Mutating a minibinder against an XdhC-CoxI domain-containing protein

The target was an XdhC-CoxI domain-containing protein from Halanaerobiales, or possibly one domain of it.

Target sequence: MDREIVNKIKSYEGEGDYIALATVISAAGSSPRNIGAQMLVYPNGAISGTVGGGISEAETIEKAQELIKTGKNKKYFFDMSNQEVAKSGGVCGGQVAIFIETIKINN

Starting binder sequence: KLFVETDDLEKAADEALEFAKKKENIFFIILKDKDGGTVDVHVSPVEDPGTLYVLFLQEKEGSAEPPEVKIEDLKATIEAYFN

Backbone model:
């Protein structure tokens, strides 16, 4: 885990009951990349770190904000070879799996 | 404390188990290997009581799917990954 991410988790004192950590847990297709990349998502949609940018990152932020409301953990698949996703960014094909975990903030 | 950073696998597994018994929160293991690398283990609650997600993440490769593991099997699951 990136030391900056560890420090941000340890020092967080903001609003709400949860923050979220997104982790790229697999990448398949054209080439593996960003496996182990991590991004914190705060309740207001601010971030620390990245999961690789582009449309998958924006969707990850939205899904993380939803999970923050309930304290749940969930895996998401983004299929970059899918025509909808490919049309949006012109990115290379492949699949990326991102696991989003909520972290309960102790008050 | 949400983190343990150690080179002692048994200590890490014991701390994860004790944390999981007492709190409904994620716990992070940063396990140092002898070659200077690290393996991250995330232990996350699921909705089913007594069940946890366990994510194993090495620097270059991630886990395909975090298994759902019963709390009584948590220690053995962590230890088996590294053997």
């Amino acid at each position: 885990m990136d030391r900056e991410i560890v420090n941000k988790i340890k020092s967080y004192e903001g609003e709400g009951d949860y923050i979220a950590l997104a982790t790229v847990i697999s990448a398949a297709g054209s080439s593996p990349r960003n496996i182990g990349a991590q991004m914190l998502v705060y309740p207001n949609g601010a971030i620390s770190g990245t999961v690789g940018g582009g449309i998958s990152e924006a969707e990850t932020i939205e899904k993380a904000q939803e999970l923050i409301k309930t304290g749940k953990n969930k895996k998401y698949f983004f299929d970059m070879s899918n025509q909808e996703v490919a049309k949006s960014g012109g990115v290379c094909g492949g699949q990326v799996a991102i696991f989003i975990e909520t972290i309960k903030i102790n008050n | 404390k949400l983190f343990v950073e150690t080179d002692d696998l048994e200590k890490a597994a014991d701390e994860a188990l004790e944390f999981a018994k007492k709190k409904e929160n994620i716990f992070f293991i940063i396990l140092k290997d002898k070659d200077g690398g690290t393996v991250d283990v995330h232990v996350s609650p699921v909705e089913d009581p007594g069940t946890l997600y366990v994510l194993f993440l090495q620097e270059k490769e991630g886990s395909a799917e975090p298994p759902e593991v019963k709390i009584e099997d948590l220690k053995a699951t962590i230890e088996a990954y590294f053997n």

All structures and outcomes described here were computed, and none was measured in an experiment.

The first variant changed the binder from L to P at position 2 and I to V at position 29, and predicted binding was weaker. In its loop, P2 packed against target I103, which L2 had only grazed, while strand position 29 made no lasting contact either way. Binder Y53 lost its packing on target N73, which may have offset the local gain. The starting design remained the parent, the design on which further variants were built and against which they were judged.

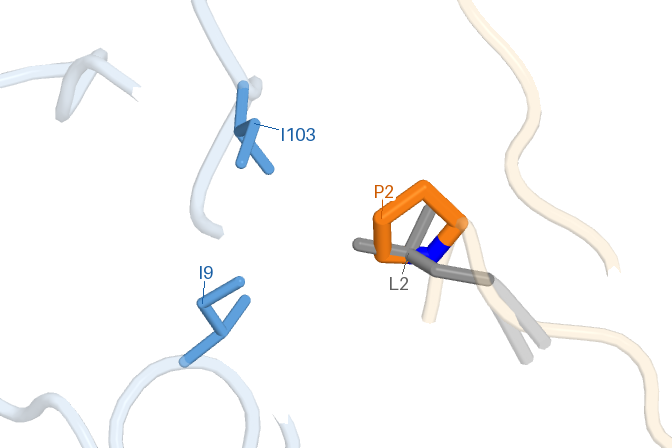
L to P at position 2 is shown near target I9 and I103, with the old side chain gray, the new one orange and target residues blue. Dashes in these pictures mark polar contacts in a single prediction; the discussion ignores those that don't recur across predictions.

The next variant combined F to Q at position 3, E to M at 5, F to T at 28 and E to D at 65. The modelled interface deteriorated sharply, leaving no reliable pose. In the parent, strand residue F3 lay against target M1, V6, I9 and K10, and F28 against target M1, I9, L21 and I103. Polar replacements probably suited this largely hydrophobic surface poorly, although the salt bridges from E5 to target R3 and from E65 to target K75 were also at stake.

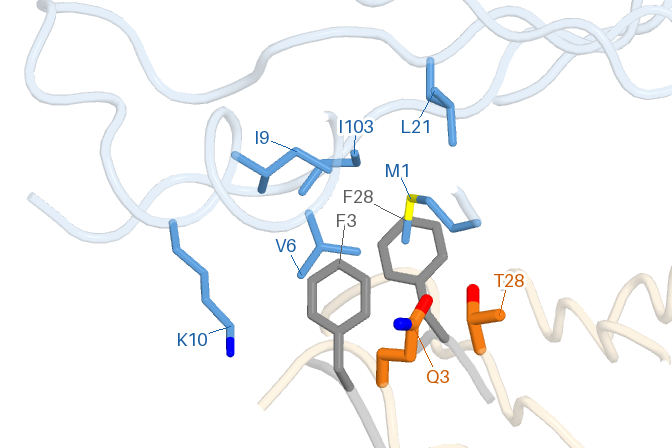
F to Q at position 3 and F to T at 28 are shown with target M1, V6, I9, K10, L21 and I103.

Mutating E to Q at position 5, I to N at 26, H to T at 42 and G to V at 62 was strongly disfavored by the calculation, which could not place the binder with confidence. Loop residue I26 had packed on target E101 and I103, and strand residue H42 had packed on target M1 and hydrogen bonded to E101. Asparagine offers less nonpolar surface and threonine less reach, so both may have contributed.

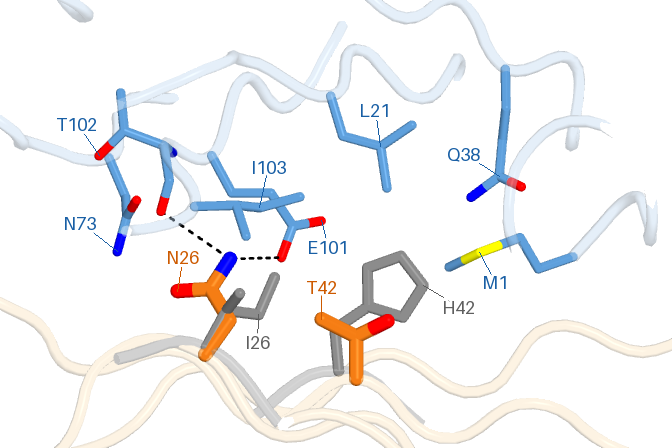
I to N at position 26 and H to T at 42 appear with target residues including M1, E101 and I103.

With F to L at position 3, H to F at 42, S to K at 44 and E to D at 65, predicted binding was much weaker and the pose uncertain. Both H42 and its strand neighbor S44 had hydrogen bonded to target E101. A phenylalanine side chain cannot make that bond, and lysine, despite its complementary charge, may have been too long to replace serine.

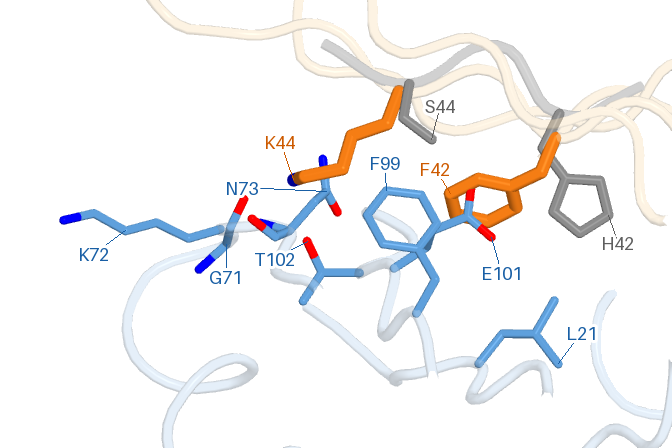
H to F at position 42 and S to K at 44 are laid onto the parent's pose near target N73, F99 and E101.

A variant with L to M at position 2, E to D at 47, L to T at 57 and K to R at 60 left predicted binding essentially unchanged, and the parent was kept. D47 preserved the loop's salt bridge to target K72 despite its shorter side chain. M2 packed on target I103 and R60 brushed I35, while T57 loosened the contact with target T23 and binder F3 lost target M1. These shifts may have been minor or may have cancelled.

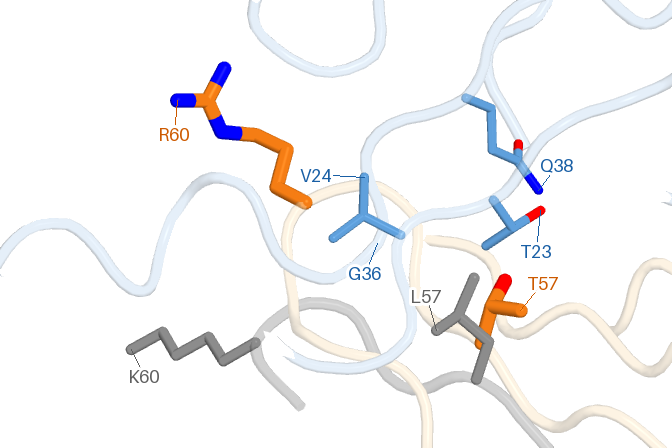
L to T at position 57 and K to R at 60 are drawn with target T23, V24, G36 and Q38.

Changing E to R at position 24, F to H at 28, Y to W at 53 and E to S at 59 was predicted to diminish binding greatly. H28 gained a hydrogen bond to target E101 but gave up the packing F28 had made on I9, L21 and I103. W53 kept target F99 and traded N73 for E101, while the two loop positions had little contact. The new hydrogen bond was probably poor compensation for the lost hydrophobic burial.

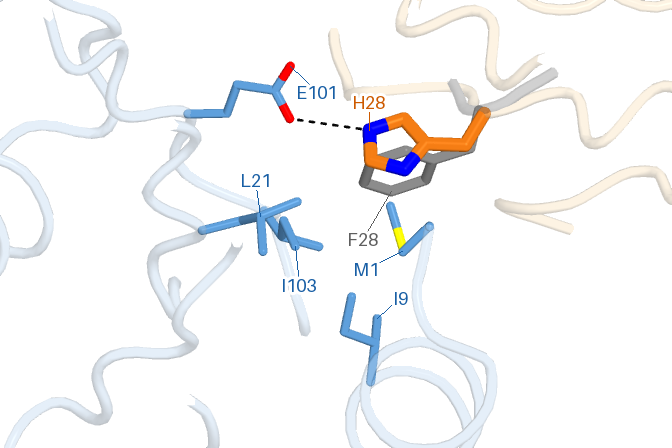
F to H at position 28 is shown among target M1, I9, L21, E101 and I103.

The mutations E to K at position 61 and P to L at 66 came next, and the modelled interface improved. Loop residue P66 had packed on target F99, whereas L66 reached both F99 and I25. Binder L55 shifted from target I25 to T23, and S44 and E47 gained packing on target N73 and K72, though binder F3 and E65 lost some packing. Since K61 made no lasting contact, the leucine was the likelier cause, but it was not tested alone. This variant became the parent.

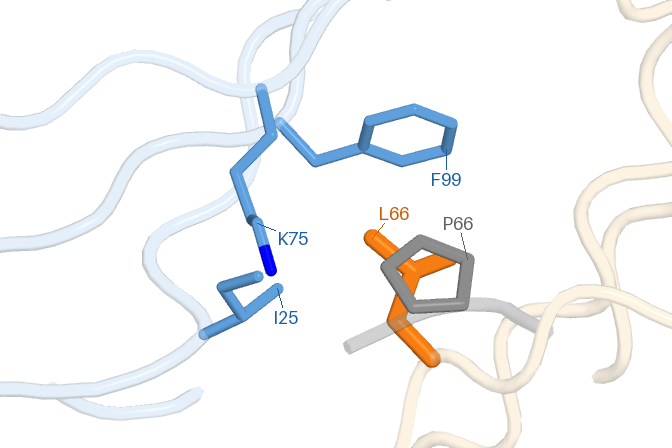
P to L at position 66 is shown beside target I25, K75 and F99.

Predicted binding was weaker after H to I at position 42, S to V at 44, E to P at 59 and L to F at 66. F66 kept target I25 and F99 and added K75, while P59 loosened a contact with target G36. Neither I42 nor V44 could hydrogen bond to target E101 through its side chain. Losing these partners for the carboxylate plausibly outweighed the added packing.

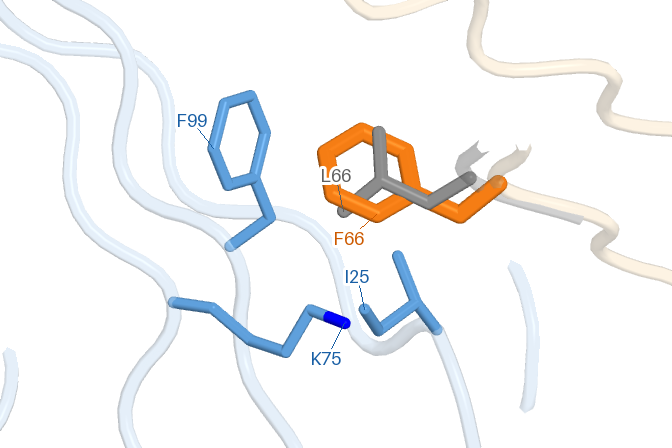
L to F at position 66 is drawn with target I25, K75 and F99.

The calculation disfavored the combination of N to S at position 25, I to V at 26, Y to E at 53 and L to F at 57. S25 and V26 retained their predecessors' contacts along target E101, I103 and K104. E53 hydrogen bonded to target N73 and still touched F99, and F57 exchanged target T23 for I35. Elsewhere binder F28 lost target I9 and H42 lost M1. With gains and losses so mixed, the contacts singled out no cause.

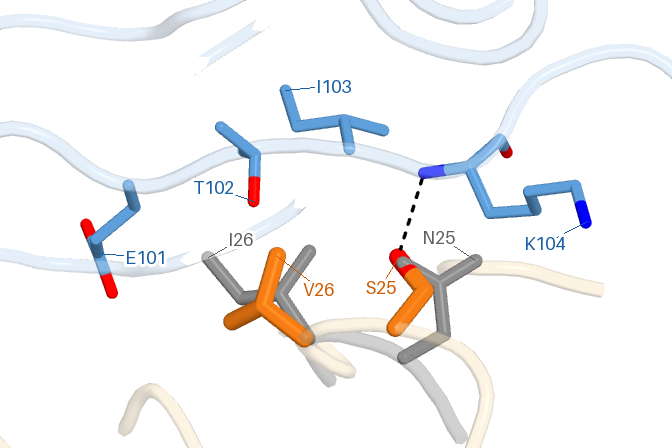
N to S at position 25 and I to V at 26 are shown along target E101, T102, I103 and K104.

Introducing K to N at position 1, V to S at 4, Q to D at 58 and I to K at 71 was predicted to boost binding. None of these positions held a steady contact with the target before or after. Binder S44 even lost its hydrogen bond to target E101 and its packing on N73, and E59 left target G36. The contacts did not explain the gain, which may have arisen through the binder's own fold. All four mutations were carried into the new parent.

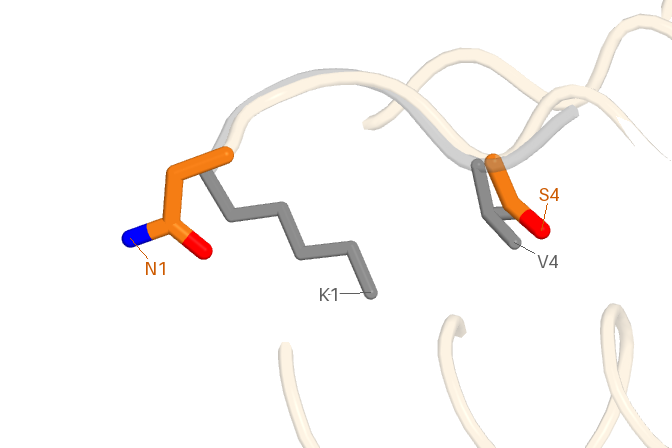
K to N at position 1 and V to S at 4 are shown, with no target residue close enough to draw.

When K to N at position 23 was paired with E to L at 79, the modelled interface deteriorated severely and no dependable pose emerged. These residues, in a loop and a helix respectively, had made no steady target contact, so the interface offered no explanation.

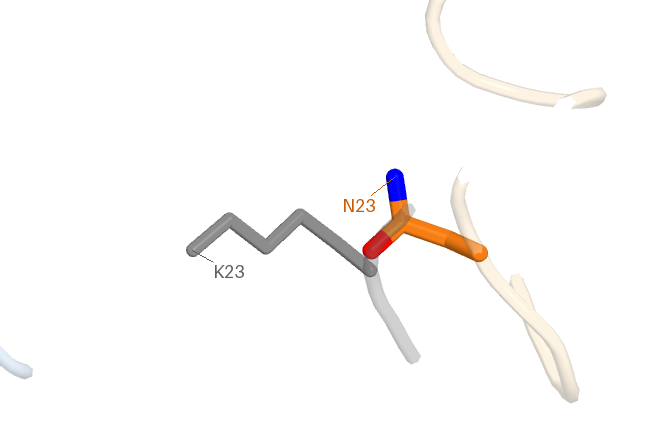
K to N at position 23 is laid onto the parent's pose, with no target residue near enough to draw.

Another variant carried F to M at position 3, F to I at 28, L to S at 57 and S to G at 63. Its predicted binding was far weaker. M3 maintained the packing on target V6, I9 and K10, but I28 touched only M1, losing L21 and I103. S57 lost target T23, and G63 changed little. Because loosening that T23 contact had been tolerated earlier, position 28 was the stronger suspect, apparently needing the ring's size as well as its hydrophobicity.

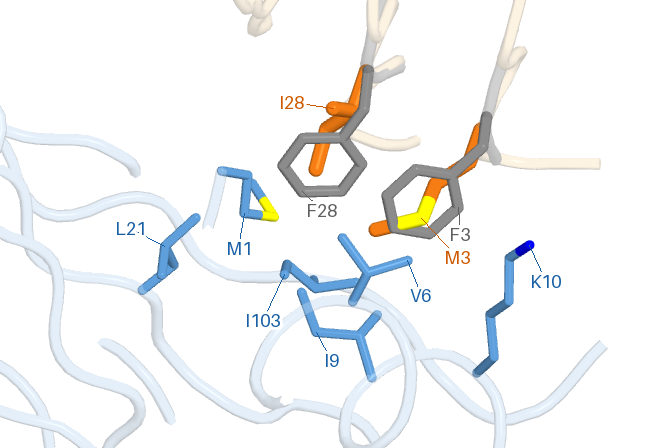
F to M at position 3 and F to I at 28 appear with target M1, V6, I9, K10, L21 and I103.

D to Q at position 40 together with G to V at 62 was predicted to diminish binding. Strand residue Q40 kept the hydrogen bond to the backbone of target M1 and added one to Q38, while V62 packed on target I35. However, the pose shifted, separating binder N25 from target K104 and H42 from target M1. The larger side chains seemed to gain local contacts at the expense of the overall fit.

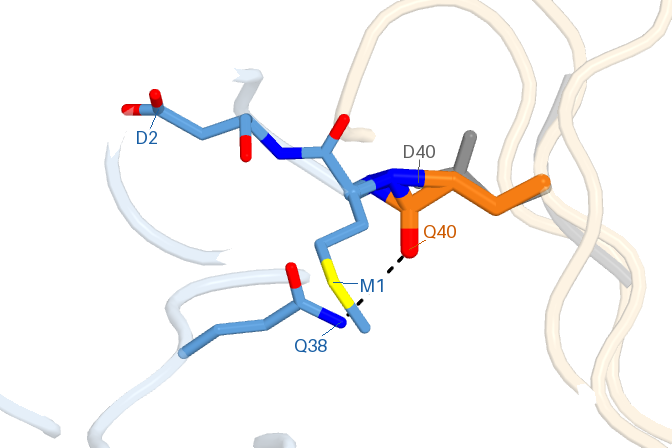
D to Q at position 40 is shown with target M1, D2 and Q38.

Mutating E to K at position 5 and I to V at 30 made no appreciable difference to predicted binding, and the parent was retained. The charge reversal removed salt bridges to target R3 and K10, and V30 lost only glancing contacts with target M1 and V6. Those bridges apparently contributed little, as is common for ion pairs exposed to water.

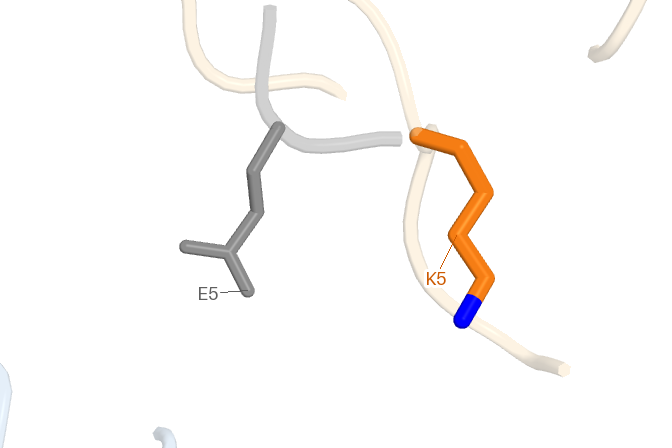
E to K at position 5 is shown with the old binder laid onto the new pose and no target residue close enough to draw.

The pairing of E to W at position 47 with L to Y at 55 was heavily disfavored by the calculation, which found no trustworthy pose. Tryptophan could not form the salt bridge that E47 had made with target K72. Tyrosine may also have been too bulky or polar for the strand position where L55 had rested on target T23 and F99.

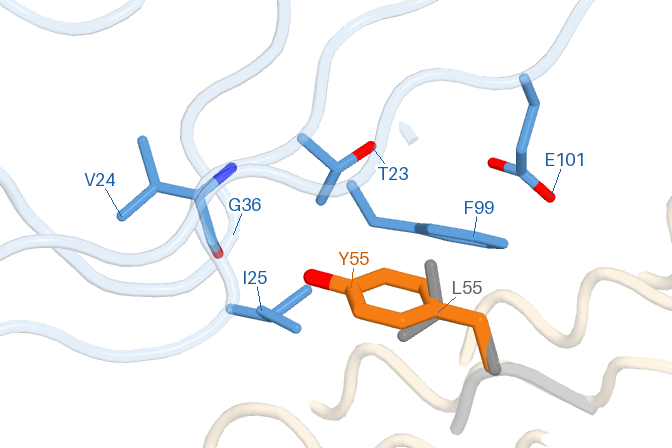
L to Y at position 55 is laid onto the parent's pose near target T23, I25 and F99.

Predicted binding fell steeply with F to M at position 28, E to G at 47, L to K at 55 and L to G at 66, and the binder had no well-defined placement. The variant removed the ring that had covered target L21 and I103, the acid facing target K72, and both leucines beside target F99. With so much altered, no mutation could be blamed individually.

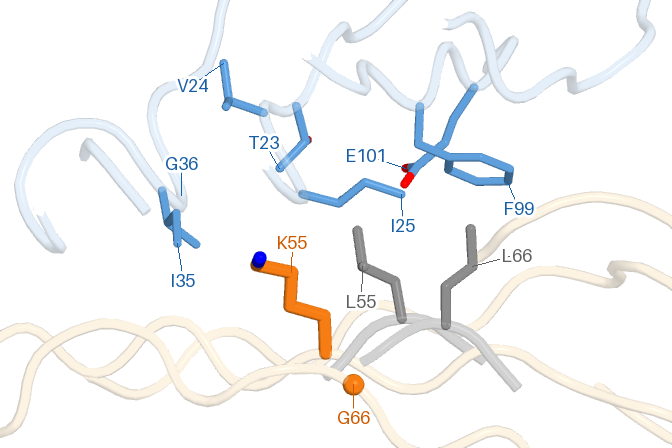
L to K at position 55 and L to G at 66 are drawn with target residues including T23, I25 and F99.

Changing E to R at position 47, Y to H at 53, L to Q at 55 and L to H at 66 made predicted binding far weaker, with no credible pose. Binder Y53, L55 and L66 had all packed on target F99, and their more polar replacements probably covered it poorly. Arginine also put a positive charge where the parent had paired with target K72.

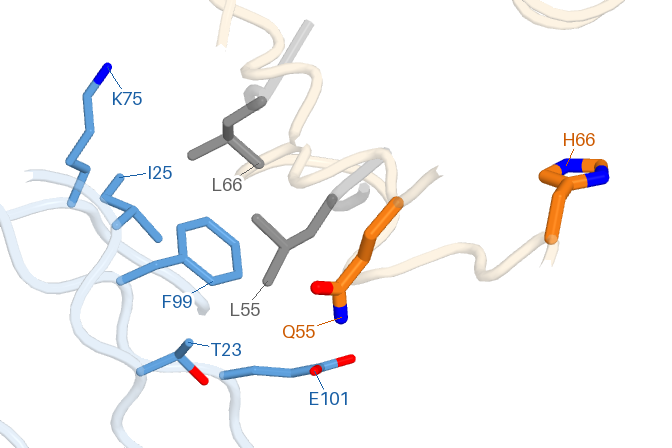
L to Q at position 55 and L to H at 66 appear with target T23, I25, K75, F99 and E101.

The modelled interface deteriorated greatly with N to E at position 25, D to F at 40, P to T at 45 and Y to L at 53. E25 left target K104 for Y18, and F40 packed on target M1 without the hydrogen bond to its backbone. T45 lost the main-chain hydrogen bond that P45 had made to target N73, and L53 kept target F99 but not N73. Losing polar anchors across the interface was a plausible cause.

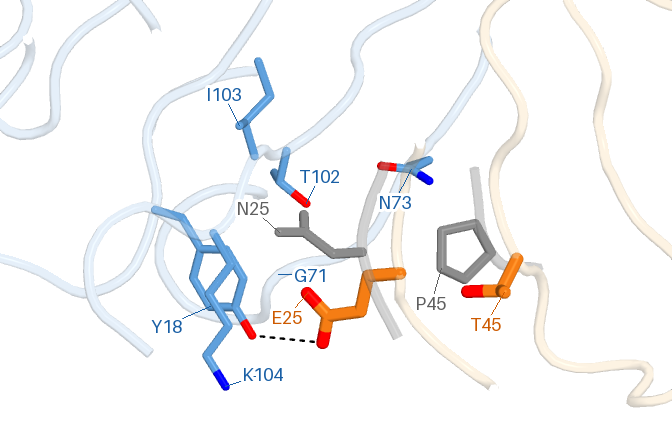
N to E at position 25 and P to T at 45 are shown with target residues including Y18, N73 and K104.

E to D at position 5 with N to T at 25 was disfavored by the calculation. T25 still hydrogen bonded to the backbone of target K104. D5 lost the salt bridges to target R3 and K10, but their earlier loss had been tolerated. Binder P45 and E47 also lost their bonds to target N73 and K72, and H42 left target M1, suggesting a subtle change in fit that could not be assigned to either mutation.

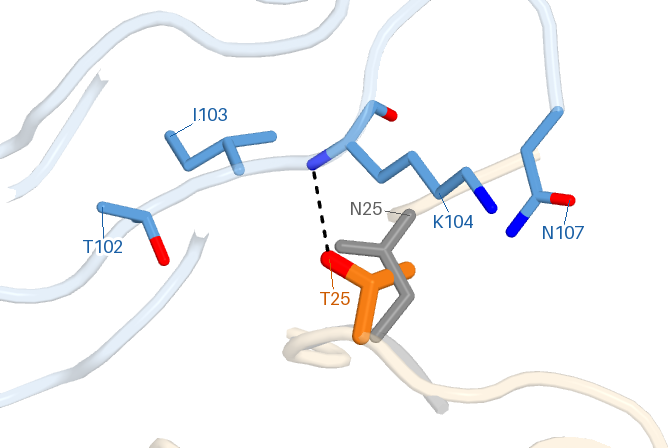
N to T at position 25 is drawn with target T102, I103, K104 and N107.

The best design overall carried K to N at position 1, V to S at 4, Q to D at 58, E to K at 61, P to L at 66 and I to K at 71. Its interface was modelled with confidence, and its predicted binding was far stronger than that of the starting design.

Final binder sequence: NLFSETDDLEKAADEALEFAKKKENIFFIILKDKDGGTVDVHVSPVEDPGTLYVLFLDEKKGSAELPEVKKEDLKATIEAYFN

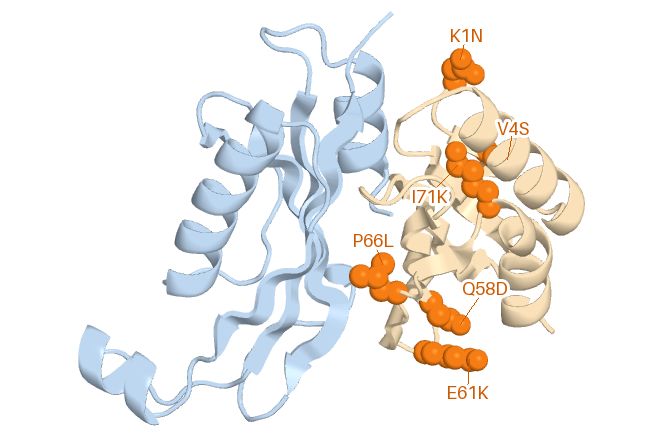
The whole final complex is shown with the target pale blue, the binder pale orange and side chains that differ from the start as orange spheres.

The predictions favored a binder that covered two hydrophobic regions of this target, although every variant combined mutations and so each preference remains an inference. On one side, phenylalanines at binder positions 3 and 28, with I26, covered target M1, V6, I9, L21 and I103. On the other, binder Y53 and leucines at 55 and 66 gathered around target F99 and reached N73, T23 and I25. Among polar contacts, the favored designs kept H42 against target E101, N25 and D40 against the backbone of target K104 and M1, the main chain of P45 against target N73, and an acidic residue at 47 facing target K72. The salt bridges from position 5 appeared dispensable. The calculation argued against smaller or polar residues at 28, polar replacements for the leucines at 55 and 66, the loss of histidine at 42, and added bulk that displaced the binder. Positions away from the interface changed predicted binding in both directions and could not be assumed to be neutral.